The target is a cupin type-2 domain-containing protein from Pseudomonadota.

Target sequence: MTKVKDTASLIGDTFNPFPEPYKSILGDSECKGLGDLFGLTQFGVNLEILEPNAQSALRHWHTKSDEFLYLLEGELCLIMDGGEQVMKRGMCVGFPGGVENGHHLVNRSDKQAKFIVIGSRVAGDKAHYPDDDFKWVEASSGNWVACRKDGTRY

Starting minibinder sequence: NMSKEEKSVRLPALTAAFLDLEEEKKALEKEGSPAAKERIKIVEAQLKIVSAQINLIMPPGYGMR

This is the structural model for those sequences.
Amino acid sequence: MTKVKDTASLIGDTFNPFPEPYKSILGDSECKGLGDLFGLTQFGVNLEILEPNAQSALRHWHTKSDEFLYLLEGELCLIMDGGEQVMKRGMCVGFPGGVENGHHLVNRSDKQAKFIVIGSRVAGDKAHYPDDDFKWVEASSGNWVACRKDGTRY
Amino acid sequence: NMSKEEKSVRLPALTAAFLDLEEEKKALEKEGSPAAKERIKIVEAQLKIVSAQINLIMPPGYGMR
Repeated sequence: MTKVKDTASLIGDTFNPFPEPYKSILGDSECKGLGDLFGLTQFGVNLEILEPNAQSALRHWHTKSDEFLYLLEGELCLIMDGGEQVMKRGMCVGFPGGVENGHHLVNRSDKQAKFIVIGSRVAGDKAHYPDDDFKWVEASSGNWVACRKDGTRY
Repeated sequence: NMSKEEKSVRLPALTAAFLDLEEEKKALEKEGSPAAKERIKIVEAQLKIVSAQINLIMPPGYGMR
């Protein structure tokens, strides 16, 4: 029988796999992999908890995968091409794959903020980072490795 | 079972090893000699080992954020 879970009781992952300087820039966060907990494979569902000054990711957009964000608690600054907007509890936004609108969330408040992110998992998808000399490469099947845009290591 | 601190030390080293091995493989493929083809087999085995170690550290699908 599928068992309902209380997300408050789950222990998330606080590991940040980005290299320096981005690891320090991104700050402290916790990710609870809710989709994976239930064996969902076609999209990710993650509860993200950002400490003050933390960022959800480097500003990026996806070539194929859709992304959806929903604010649960606190407030986060949504930074996009063309501007910034504060998101608070109950606000949501979607980013279709292929639309070149780099985005991320930054916690500029003095309190924790929480949001759900849902992202589709589409073969051949790539993330582009407009502000940073950074990319993830799939150098062998199923393996993602951080490097500079010219392929050199950090 | 690997701690956050262990992951933070290991991942940069594994990433560097992976990228160096990929670069060596490209050079060997360009060379194309019989000796290079034999070395490629060893490099490919090393890449599989390093890649598996990276996958134990990286959350599933993480490189797409």

All structures and outcomes here are computed predictions about the interface, not laboratory measurements.

Trial 1 changes L to V at position 11 and R to F at position 65, and is predicted to be severely damaging. In the starting binder, first-helix L11 rests on target F15 and P17, while terminal R65 forms a salt bridge with target E48. The variant has no reliable placement, possibly because V reaches less far or because F lacks a charge.

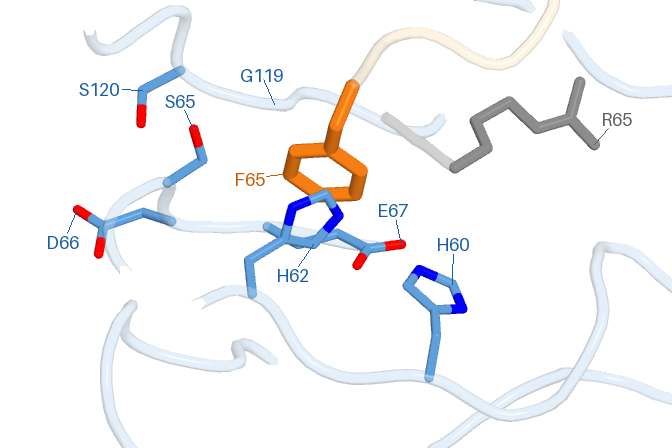
R to F at position 65, overlaid on the earlier pose, with the old side chain gray, the new one orange and target residues, including H60, H62 and E67, blue. Each close-up shows one of several predicted models, with close polar atoms joined by dashes; the text goes by what most predictions agree on, which may be fewer bonds.

Trial 2 changes I to Q at position 54 and P to N at position 60. Severe damage is predicted. Binder I54, in the second helix, lies against target N143, and loop residue P60 grazes target D36. Lost hydrophobic packing or a looser loop could explain why the variant finds no clear position.

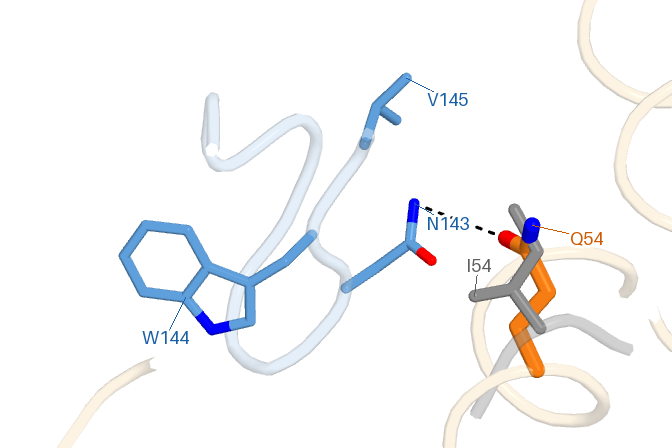
I to Q at position 54, with target N143, W144 and V145.

Trial 3, S to M at position 8 and T to F at position 15, is predicted to be highly damaging. Binder S8 skims target F15 and K23, and binder T15 meets target V145. Both replacements are larger and may crowd the first helix's contact face, though the new arrangement is uncertain.

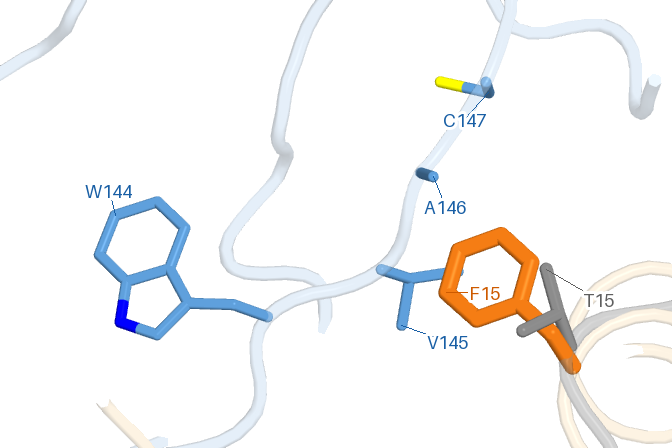
T to F at position 15, overlaid near target W144, V145 and C147.

Trial 4 combines T to I at position 15, F to L at position 18 and N to Y at position 55. The set is predicted to be severely damaging. Binder T15 and F18 share target V145, F18 also covers target A139, and binder N55 brushes target N143. No dependable interface remains, and the lost aromatic ring is only one possible cause.

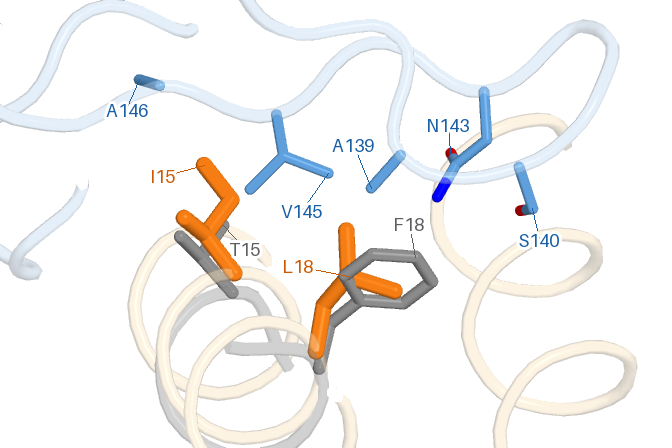
F to L at position 18 and T to I at position 15, overlaid near target A139 and V145.

Trial 5 changes E to L at position 22, S to W at position 51 and R to M at position 65, with heavy damage predicted. Binder E22 has no consistent partner, and S51 only grazes target S140 and N143. The variant cannot be placed reliably. As in trial 1, the charge facing target E48 is removed, which may contribute.

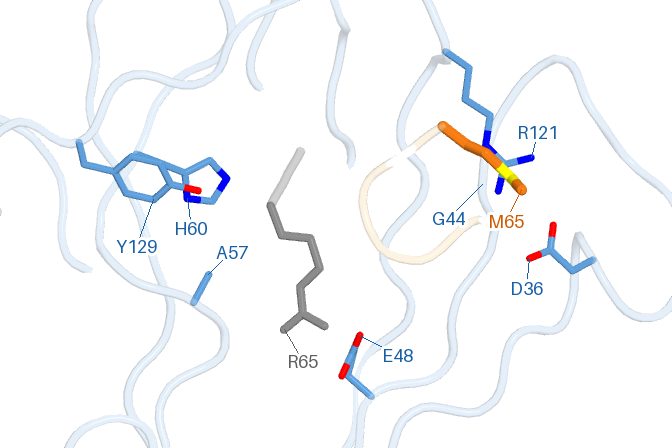
R to M at position 65, overlaid near target E48, R121 and Y129.

Trial 6 changes P to L at position 12, A to G at position 16 and R to K at position 65. Together they are predicted to be advantageous. Binder L12 reaches target Y154, where P had no steady contact, and removing P may also regularize the first helix. At position 16, packing against target R153 gives way to a backbone hydrogen bond, and binder K4 gains a hydrogen bond to target T14. K65 stays positive but loses the links to target E48 and Y129, so that salt bridge appears dispensable here. All three edits enter the working design.

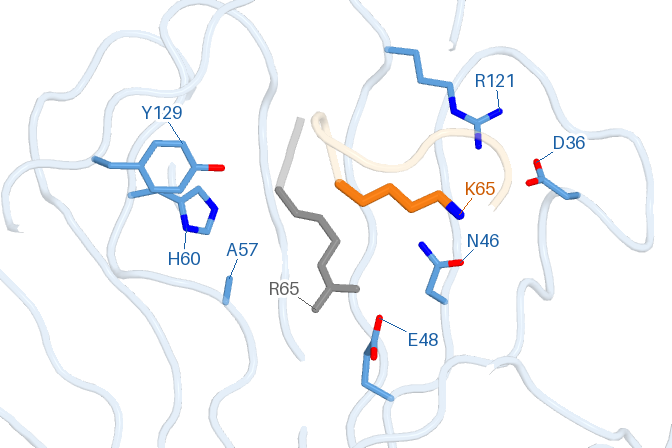
R to K at position 65, with target N46, E48, R121 and Y129.

Trial 7, L to I at position 11 and S to V at position 51, is predicted to be damaging. Binder I11 only brushes target F15 and P17, suggesting that branching near the backbone fits this patch less well. Position 51 remains marginal. The binder's loop gains contacts with target G142 and D13, but its P59 loses its hold on target F15 and P17.

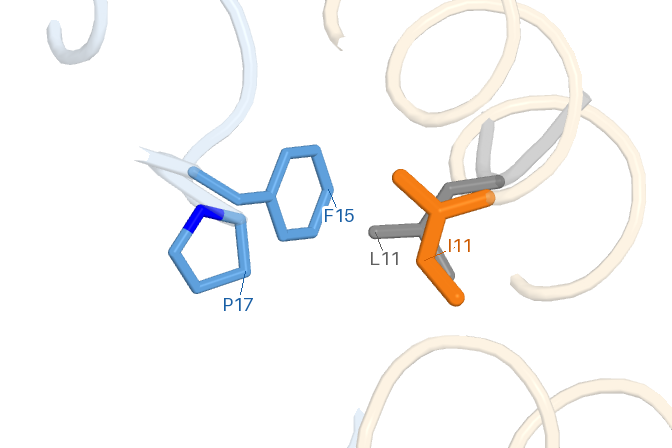
L to I at position 11, with target F15 and P17.

Trial 8 changes S to H at position 8, D to A at position 20 and P to F at position 59, and is predicted to be severely damaging. In the working design, S8 hydrogen-bonds to target K23, D20 pairs with target R153, and P59 sits against target D13, F15 and P17. With all three altered, the binder has no settled placement.

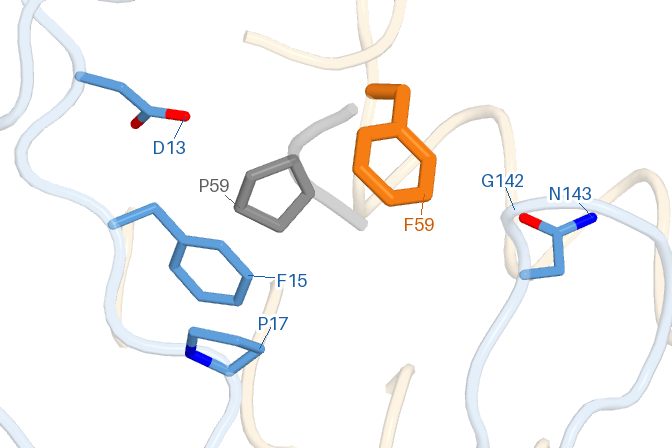
P to F at position 59, overlaid near target D13, F15 and P17.

Trial 9 makes D to Q at position 20 and P to L at position 59. The predicted damage is again severe, leaving no trustworthy interface. Neutral Q cannot keep the salt bridge to target R153, and L lacks the ring that may shape the binder's loop. Either loss could be responsible.

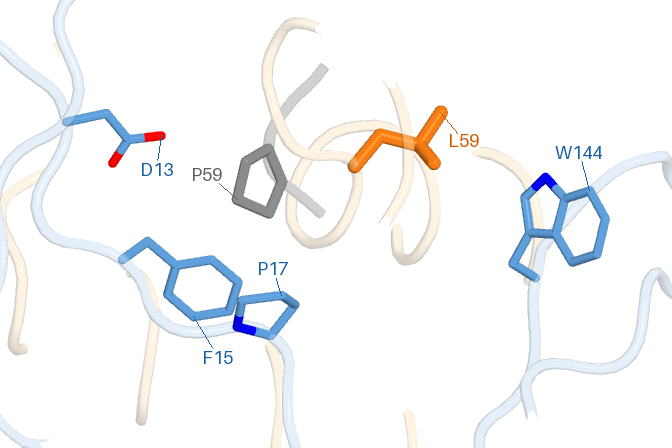
P to L at position 59, with target F15, P17 and W144.

Trial 10 changes I to A at position 54, G to V at position 63 and K to R at position 65, a combination predicted to be highly damaging. Binder I54 and G63 lightly touch the area around target W144, and K65 grazes target N46 and R121. These faint contacts do not explain why the variant lacks a clear position.

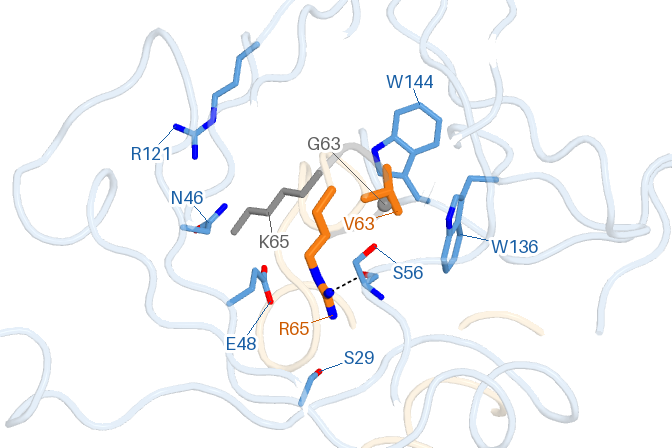
K to R at position 65 and G to V at position 63, with target E48, R121, W136 and W144.

Trial 11, K to I at position 7 and I to F at position 54, is predicted to be severely damaging. Binder K7 lies along target F15, and I54 skirts target W144 and V145. The new contacts are uncertain, but I may lack the reach of K, or F may be too bulky.

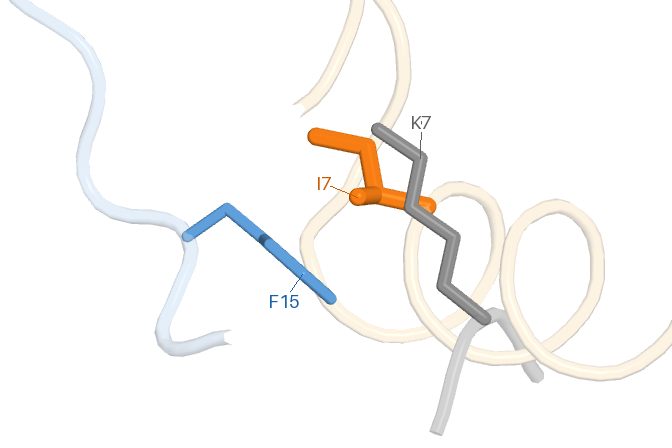
K to I at position 7, with target F15.

Trial 12 changes A to L at position 17 and is predicted to be tolerated, with essentially no change. Either side chain merely grazes target R153, so the added bulk apparently finds little to cover. The edit is not kept.

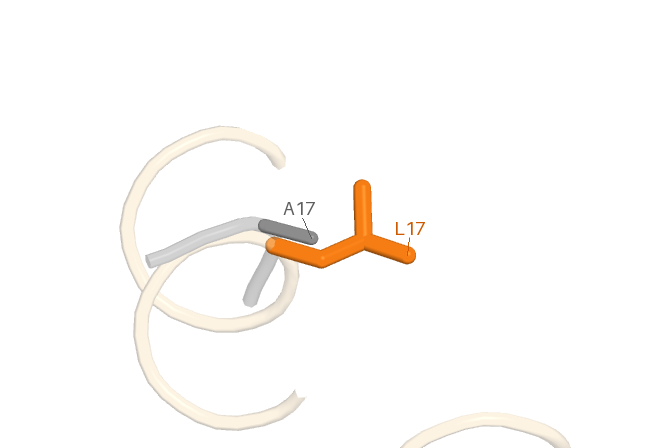
A to L at position 17, with no target residue close enough to draw.

Trial 13 pairs K to R at position 7 with G to W at position 63. The pair is predicted to be tolerated but neutral. Binder R7 keeps target F15 and adds a salt bridge to target D13, while W63 settles against target H62, E67 and G119. Binder K65 gains target A57 and Y129. Losses may offset this: binder K4 gives up its bond to target T14, and binder Y62 leaves target F18. The working design stays unchanged.

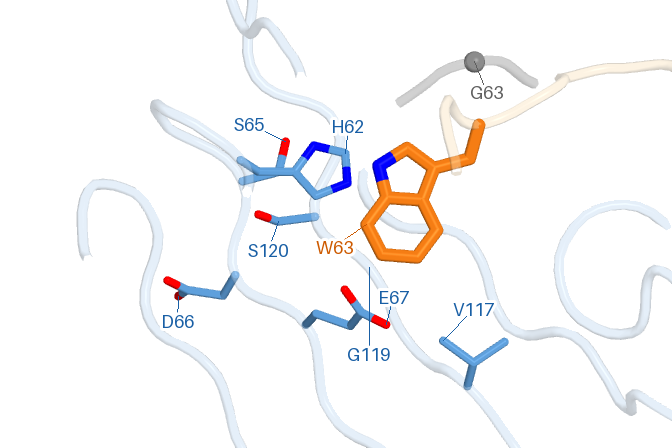
G to W at position 63, with the old binder overlaid on the new pose near target H62, E67 and G119.

Trial 14 changes K to L at position 7 and M to F at position 64, with severe damage predicted. Binder M64 normally nestles among target D125, K126 and W144, where a rigid ring may fit poorly. As in trial 11, the long, charged side chain beside target F15 is also lost, and no reliable placement emerges.

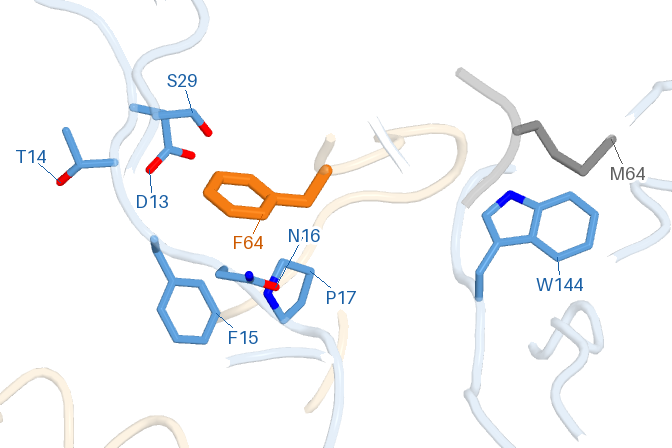
M to F at position 64, overlaid near target F15, P17 and W144.

Trial 15, T to N at position 15 and N to D at position 55, is predicted to be advantageous. Binder N15 retains the contact with target V145. D55 replaces simple packing against target N143 with hydrogen bonds to target S141 and N143, plausibly because a carboxylate is a good acceptor. Binder S51 gains a hydrogen bond to target S140, binder M58 shifts from target W136 to N143, and binder M64 picks up W136. Both edits are carried forward.

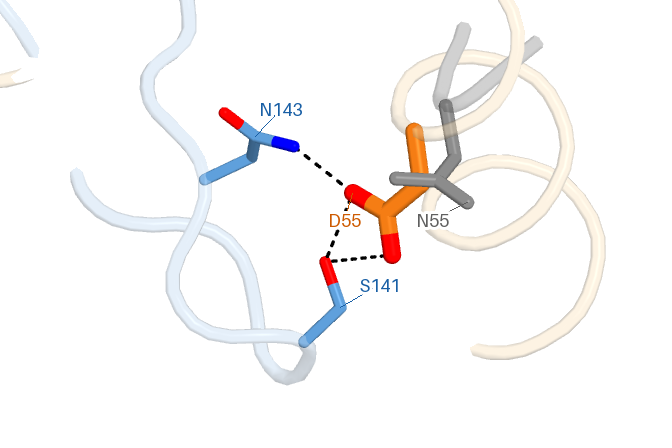
N to D at position 55, with target S141 and N143.

Trial 16 changes G to T at position 63, an edit predicted to be advantageous. Binder G63 skims target W144, whereas T63 has no consistent partner, so direct contacts do not explain the gain. T may restrain the loop in a useful shape, although V and W brought no gain here alongside other edits. T63 joins the working design.

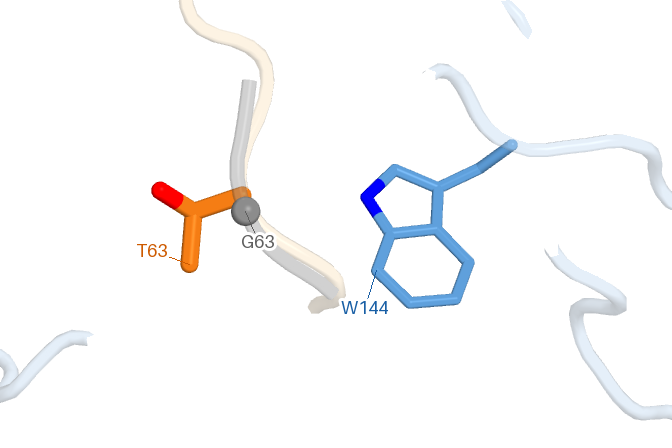
G to T at position 63, with target W144.

The best design carries the edits of trials 6, 15 and 16. It is predicted to be far better than the start, with a confidently modelled interface.

Final sequence: NMSKEEKSVRLLALNGAFLDLEEEKKALEKEGSPAAKERIKIVEAQLKIVSAQIDLIMPPGYTMK

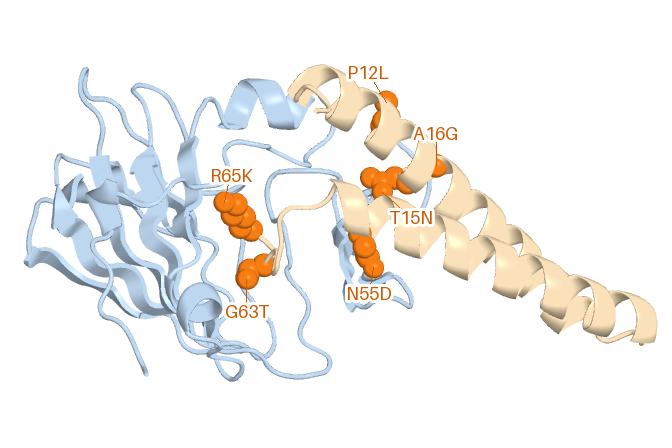
The whole final complex, with the target pale blue, the binder pale orange and side chains that differ from the start as orange spheres.

The predictions favor a binder that covers two hydrophobic patches. Target F15 and P17 take the long chains of binder K4 and K7, nonpolar L11, I57, M58 and P59, and aromatic Y62. Target V145 takes hydrophobic binder F18 and L19 beside a compact polar residue at position 15. Binder L12 extends coverage to target Y154, and flexible M64 fits against target W136 and W144.

Around these patches, the predictions favor polar partners: binder D20 and the G16 backbone for target R153, D55 for target S141 and N143, and small hydroxyls at positions 8 and 51 for target K23 and S140. Binder K65 ultimately pairs with target E48 and bonds through its backbone to target Y129.

They disfavor removing charge at binder positions 7, 20 or 65, placing V or I at 11, adding bulky side chains at 8 or 15, and replacing I54, P59 or M64. Each of these cautions comes from combined edits, so the blame on any single position remains tentative.